The target is an S-layer homology domain-containing protein from Bacillales.

Target sequence: MQLIKGYDDGTFKSDQTITREEMVVILSRIVNLNDLAKDTTRGNFNDLNGSYAASKIKAEAQAGIVSGKGDGKFEPKSNATRAEALQIILNVLELNPQLKKLLDSLS

Starting minibinder sequence: SEEELEKLEEELKEEGKPSKEEIEKAEREAEEDMKDPEFQETLKKSKKSKIIILKAALALYKEAIKIIPKDKRFISFIKNMALDLIAMIKKKNQ

All structures and binding outcomes here are computed predictions, not measurements.

Where does the A59I/M81L mutant stand for binding relative to the starting design, our first baseline?

Prediction: Level with it, so neither mutation is kept. In binder helix 4, Ile59 rests against target Leu99 and Leu102, which alanine only grazes. In helix 5, Leu81 trades methionine's contact with target Arg82 for Ala85 and Ile89. The added hydrophobic contact brings no evident benefit.

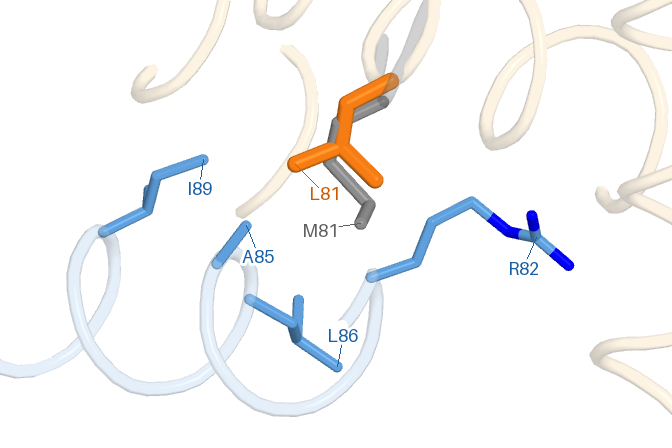
M81L, with the old side chain in gray, the new one in orange, and target Arg82, Ala85, Leu86 and Ile89 in blue. Throughout, dashed lines are the polar contacts of just the one model drawn; some don't hold up in repeat predictions, and the text doesn't count them.

Is A57L/I68F likely to make the binder stickier toward the target?

Prediction: No, likely unchanged, and the baseline stays. Leu57 in binder helix 4 reaches target Ile89 more fully than alanine. In the following loop, Phe68 retains isoleucine's contacts with target Ile26 and Arg29 and adds Ile30. However, binder Ile78 loses Ile89, so gains and losses may cancel.

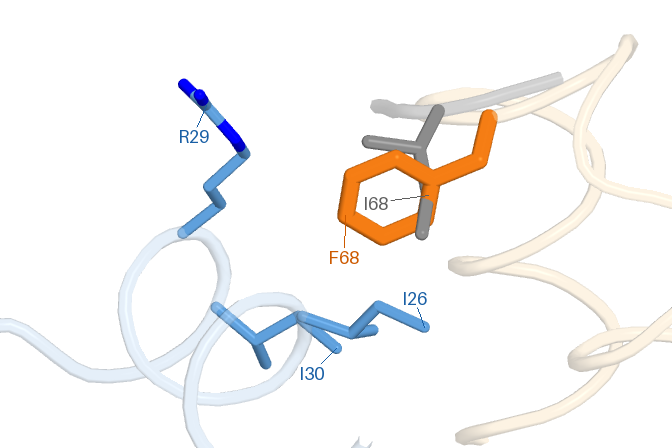
I68F beside target Ile26, Arg29 and Ile30.

Is K25E/M81L an upgrade over the baseline for binding?

Prediction: No, it's a sideways move and is set aside. Lys25 in binder helix 2 has no consistent partner, and glutamate only brushes target Lys13 and Gln16. Binder Leu81 again exchanges target Arg82 for Ala85 and Ile89, apparently an even trade.

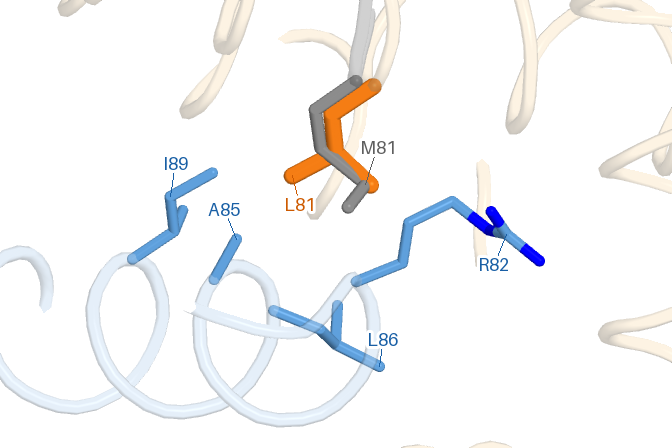
M81L among target Arg82, Ala85, Leu86 and Ile89.

How does N29, Glu71 and Met77 together, the E29N/D71E/F77M mutant, compare with the baseline for binding?

Prediction: It comes out ahead and becomes the baseline. In binder helix 2, Asn29 replaces a salt bridge to target Arg82 with a hydrogen bond. In the loop before helix 5, Glu71 stays against target Ile26 and gains a salt bridge to Arg29, plausibly because it is longer than aspartate. Met77 in helix 5 touches target Ile18, Met23 and Ala85, as phenylalanine does. Elsewhere, binder Phe74 gains target Met23, while binder Asp84 loses its bridge to Arg82. The Arg29 bridge is an attractive explanation, but no mutation can be credited alone.

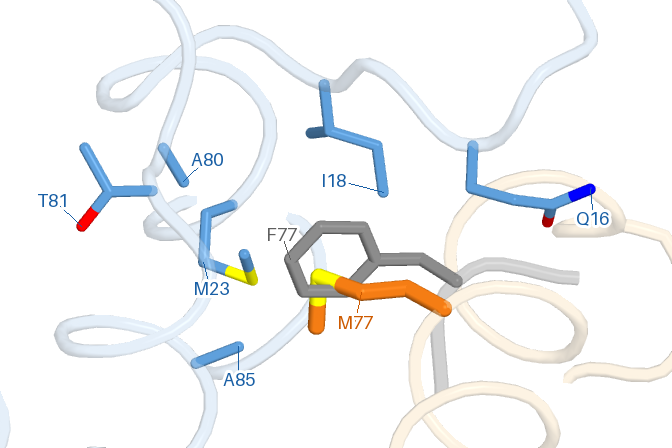
F77M with nearby target residues, including Ile18, Met23 and Ala85.

Is T42V likely to make the binder grip more tightly?

Prediction: No, likely unchanged, so threonine stays. Valine replaces a hydroxyl with a methyl group in binder helix 3 and meets the same target residues, Leu86 and Gln87. Their shared branched shape may matter more here than polarity.

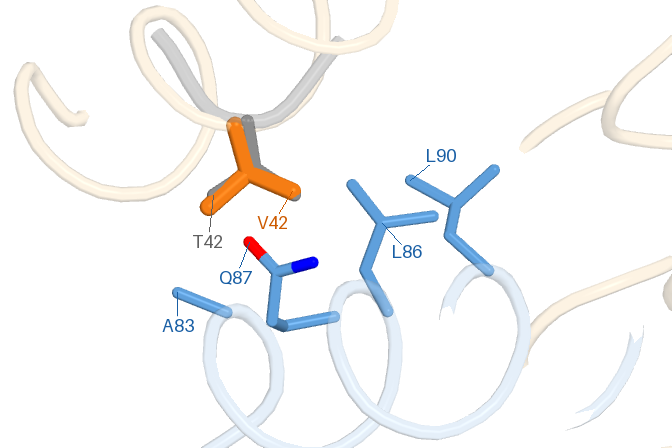
T42V beside target Ala83, Leu86, Gln87 and Leu90.

Does L60I/I78L upgrade the baseline's binding?

Prediction: No, it's a downgrade and is dropped. In binder helix 4, Leu60 touches target Ile30 and Ile89; isoleucine gives up Ile30 while adding Val92 and Leu99. Position 78 in helix 5 keeps target Ile89. Both swaps preserve size and hydrophobicity, which suggests that branching matters at one or both sites.

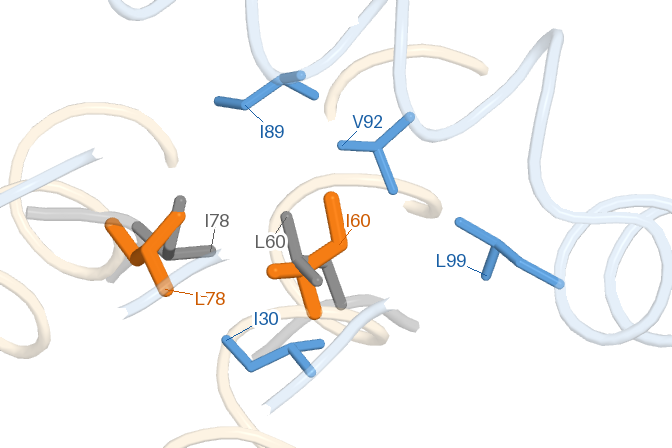
L60I/I78L with target Ile30, Ile89, Val92 and Leu99.

Where does K48E/M81L stand against the baseline for binding?

Prediction: Level, and it is not kept. Binder loop residue Lys48 touches target Leu93 and pairs with Glu94, whereas glutamate finds no lasting partner. Binder Leu81 releases target Arg82 but retains Ala85, Leu86 and Ile89, and binder Asp84 regains its bridge to Arg82. The Lys48 bridge may be dispensable, or its loss may be offset.

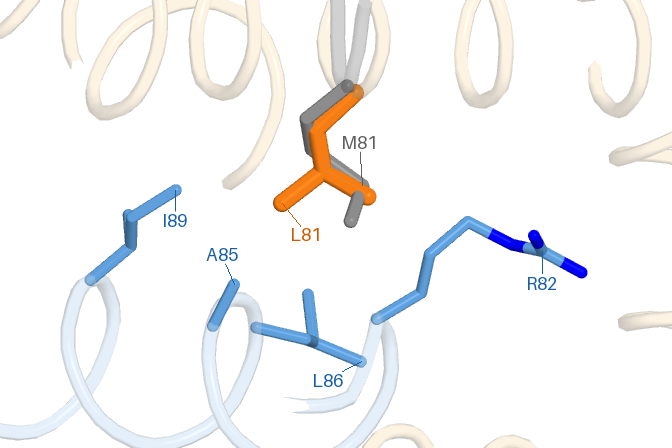
M81L near target Arg82, Ala85, Leu86 and Ile89.

Is L58I likely to make the binder stickier?

Prediction: Yes, likely stickier, and it joins the baseline. Leu58 in binder helix 4 makes no sustained target contact, but isoleucine settles against target Leu106. Binder Lys62 also picks up target Leu102, though some contacts elsewhere lapse. Moving the branch closer to the backbone seems to suit this hydrophobic end of the target helix.

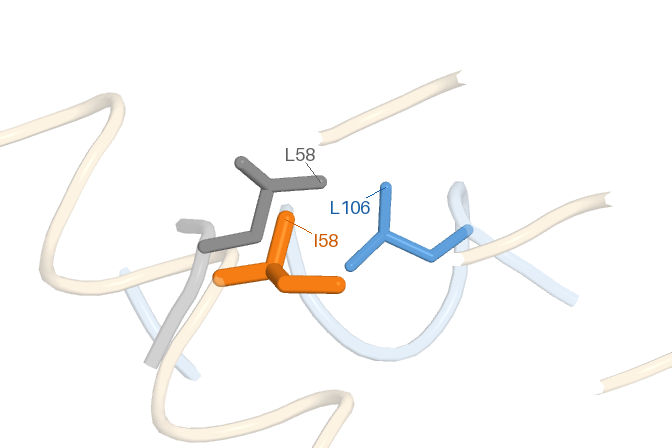
L58I beside target Leu106.

Is D84E an upgrade for binding?

Prediction: No, it's a sideways move, and aspartate stays. Asp84 in binder helix 5 scarcely reaches target Arg82, while the longer glutamate forms a salt bridge. Binder Glu32 and Asp33 already pair with that arginine, so another acid may add little.

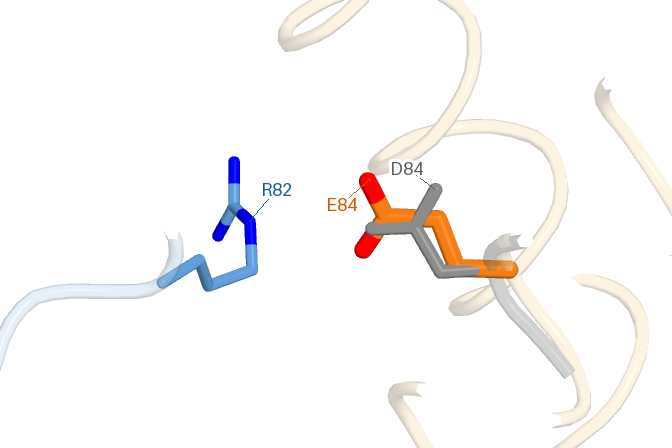
D84E beside target Arg82.

How does the L43I/V68 combination, written L43I/I68V, stand relative to the baseline for binding?

Prediction: Ahead, so both mutations are carried forward. In binder helix 3, Ile43 gives up most of leucine's contact with target Leu86. In the loop, Val68 keeps target Arg29 and Ile30 and recovers Ile26, which Ile68 no longer touches in this baseline. The smaller residue may seat the loop better, although the two mutations' contributions are not separated.

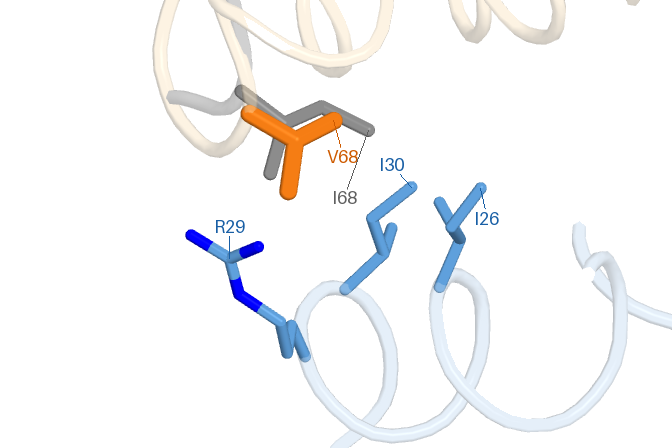
I68V against target Ile26, Arg29 and Ile30.

Is K7H likely to strengthen the binder's hold?

Prediction: No, likely unchanged, and lysine stays. Either side chain in binder helix 1 only skims target Ser107, suggesting a peripheral position. Binder Ser76 loses its hydrogen bond to target Gln16 at no apparent cost.

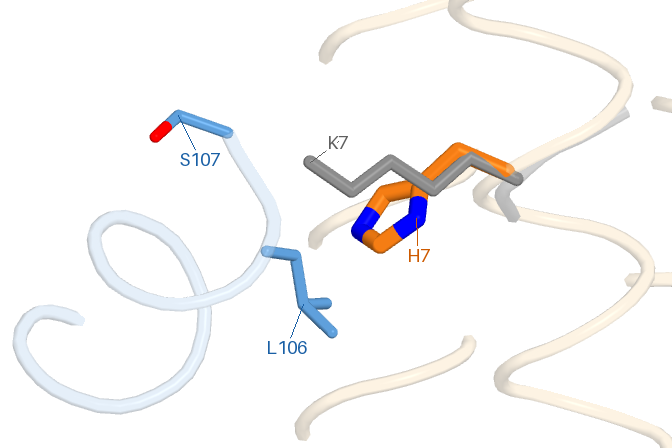
K7H near target Leu106 and Ser107.

Is A56L/I58R/E63L an upgrade over the baseline for binding?

Prediction: No, it's a large downgrade and is discarded. All three mutations lie in binder helix 4. Leu56 keeps target Leu93 and adds Leu103, and Leu63 keeps target Leu99 and adds Ile30. Arg58, however, largely loses target Leu106, and binder Glu11 loses it too. A charge beside that leucine, crowding at position 56 or removal of the acid at 63 could each contribute.

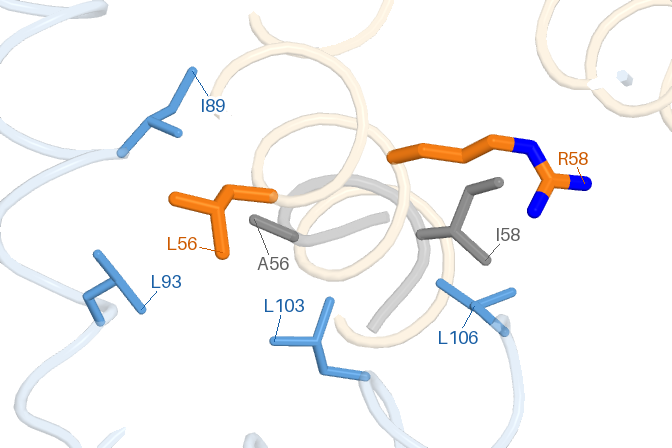
A56L/I58R with target Ile89, Leu93, Leu103 and Leu106.

Where does A56G/F74G fall relative to the baseline for binding?

Prediction: Far behind, so the baseline holds. Phe74 in binder helix 5 fills a hydrophobic patch of target Ile18, Met23, Ile26, Leu27 and Ile30, which glycine leaves almost bare. Binder Gly56 also gives up most of alanine's contact with target Leu93. Losing the ring is a likely cause, though either glycine could also loosen its helix.

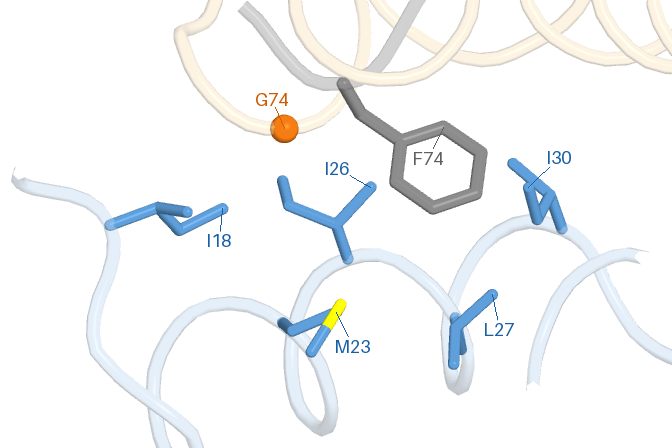
F74G facing target Ile18, Met23, Ile26, Leu27 and Ile30.

Is L60Y likely to make the binder stickier?

Prediction: No, likely less sticky, so leucine stays. Binder Tyr60 retains target Ile30, Ile89 and Leu99 and adds Val92, while neighboring binder Ala57 loses Ile89. A bulky ring with a polar hydroxyl may fit this greasy site poorly. Together with the earlier mutant carrying Ile60, this suggests a preference for leucine's shape.

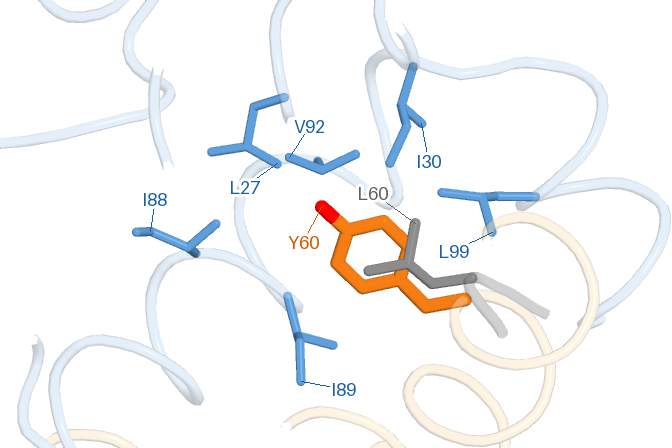
L60Y among target residues including Ile30, Ile89, Val92 and Leu99.

Does R73L/M77V/M81W count as an upgrade for binding?

Prediction: No, it's a steep downgrade and is dropped. In binder helix 5, Arg73 forms a salt bridge with target Glu22 and a hydrogen bond to the Thr17 backbone. Leucine can make neither and lies against target Gln16 and Ile18. Binder Val77 trades target Met23 and Ala85 for Ile18, while binder Trp81 takes up Met23 and Ala85 and leaves Arg82 and Leu86. The lost polar bonds and the rearranged packing may both hurt.

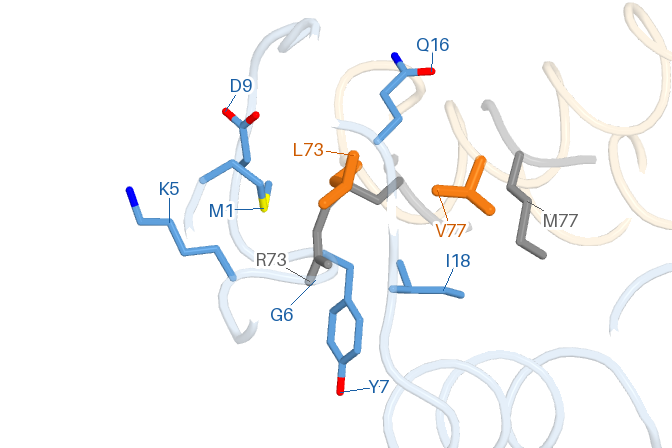
R73L/M77V with nearby target residues, including Gln16 and Ile18.

Where does R73T alone stand against the baseline for binding?

Prediction: Behind, and arginine stays. Binder Thr73 touches target Gln16 and Thr17 but makes neither the backbone hydrogen bond nor the Glu22 salt bridge. This single mutation suggests that polarity is insufficient without arginine's reach and charge.

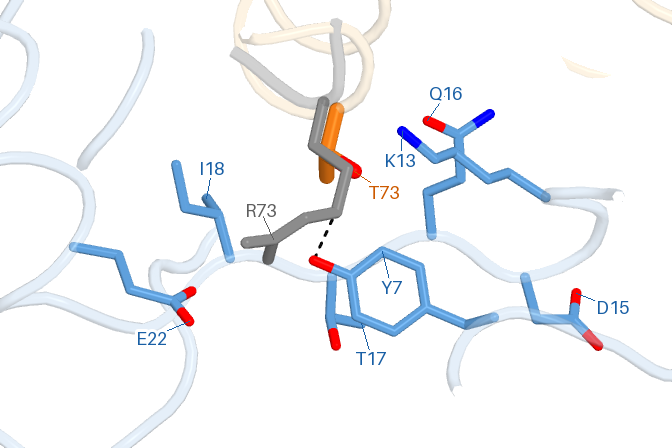
R73T with nearby target residues, including Gln16, Thr17 and Glu22.

Is E38H likely to make the binder cling more tightly?

Prediction: No, likely unchanged, and it is not adopted. Glu38 in binder helix 3 rests on target Ala83, close to the similarly charged Glu84. Histidine removes that potential repulsion but also most of the Ala83 contact, so the effects may balance.

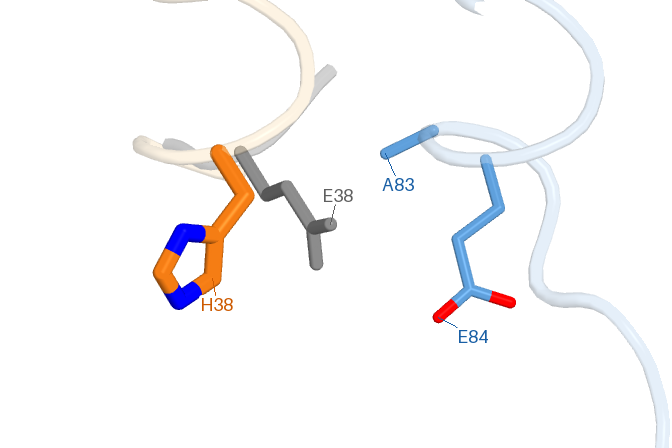
E38H beside target Ala83 and Glu84.

Is N29K/E71A an upgrade over the baseline for binding?

Prediction: No, it's a large downgrade and is rejected. In the baseline, binder Asn29 hydrogen-bonds to target Arg82, and binder Glu71 touches target Ile26 and pairs with Arg29. The mutant cannot be placed reliably on the target, so its contacts are unknown. Chemically, lysine could repel Arg82, and alanine cannot form a salt bridge.

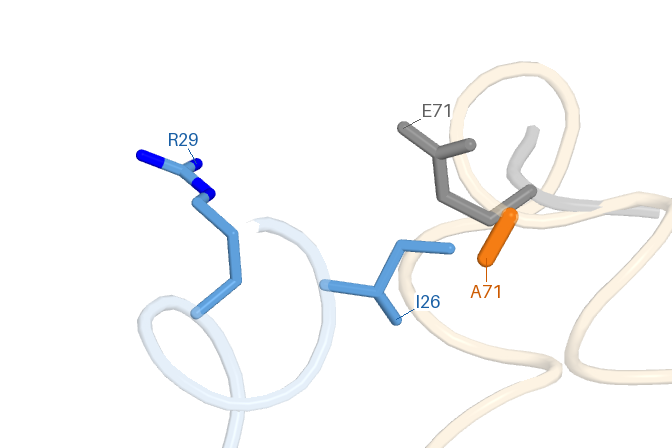
E71A with target Ile26 and Arg29.

How does V68L compare with the baseline for binding?

Prediction: It falls behind, so valine stays. Leu68 in the binder loop keeps target Arg29 and Ile30 but loses Ile26, and binder Glu63 loses target Leu99. Bulk alone is an unlikely explanation, since phenylalanine, which retains Ile26, is tolerated in the earlier A57L/I68F mutant. How the side chain sits against this patch may matter more.

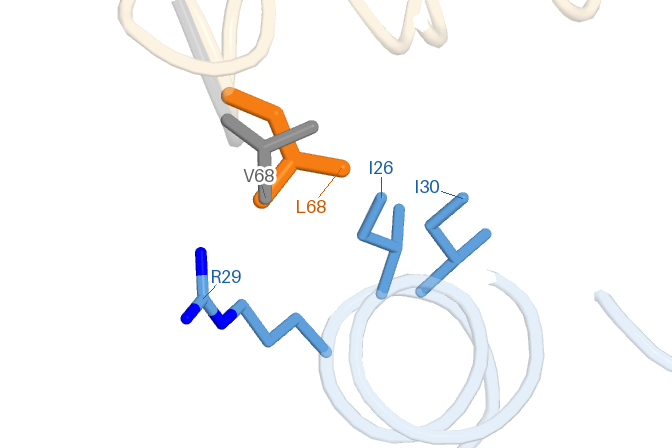
V68L beside target Ile26, Arg29 and Ile30.

The best design overall carries E29N/L43I/L58I/I68V/D71E/F77M. It is predicted to bind far better than the starting design, and its interface is modelled with confidence.

Final sequence: SEEELEKLEEELKEEGKPSKEEIEKAERNAEEDMKDPEFQETIKKSKKSKIIILKAAIALYKEAIKIVPKEKRFISMIKNMALDLIAMIKKKNQ

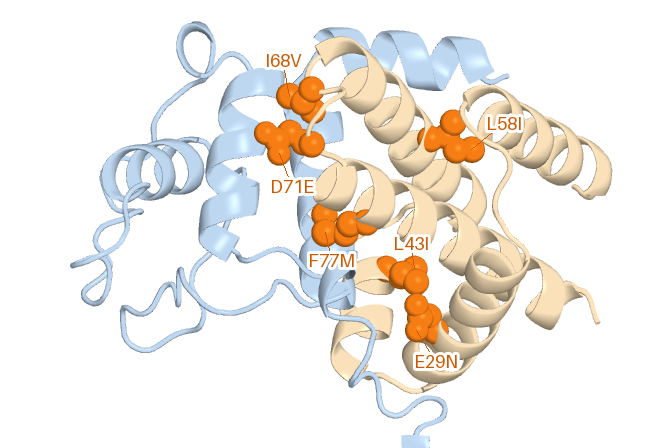
The final complex, with the target in pale blue, the binder in pale orange and side chains that differ from the start as orange spheres.

For this target, the predictions favor a closely fitted hydrophobic face. Binder Phe74 supplies a large ring for the patch around target Ile18, Met23 and Ile26, and Leu60 suits the site between target Ile30, Ile89 and Leu99. Side chains branched near the backbone do well at binder position 58, as isoleucine against target Leu106, and at 68, as valine against target Ile26 and Ile30. The binder's small Ala56 and flexible Met77 and Met81 complete the face, with leucine apparently tolerated at 81.

Around that face, the predictions favor partners for the target's charges: binder Arg73 for Glu22, a long acid at binder position 71 for Arg29, and binder Asn29, Glu32 and Asp33 for Arg82. The substitutions tried at binder positions 7, 38, 42 and 84 make little predicted difference.

Single mutations argue against tyrosine at 60, leucine at 68 and threonine at 73. With less certainty about the individual culprit, combined mutations argue against glycines at 56 and 74, extra bulk at 56 or 81, positive charge at 29 or 58, and removing the acid at 71. Throughout, the predictions favor a matching shape and charge over simply touching more of the target.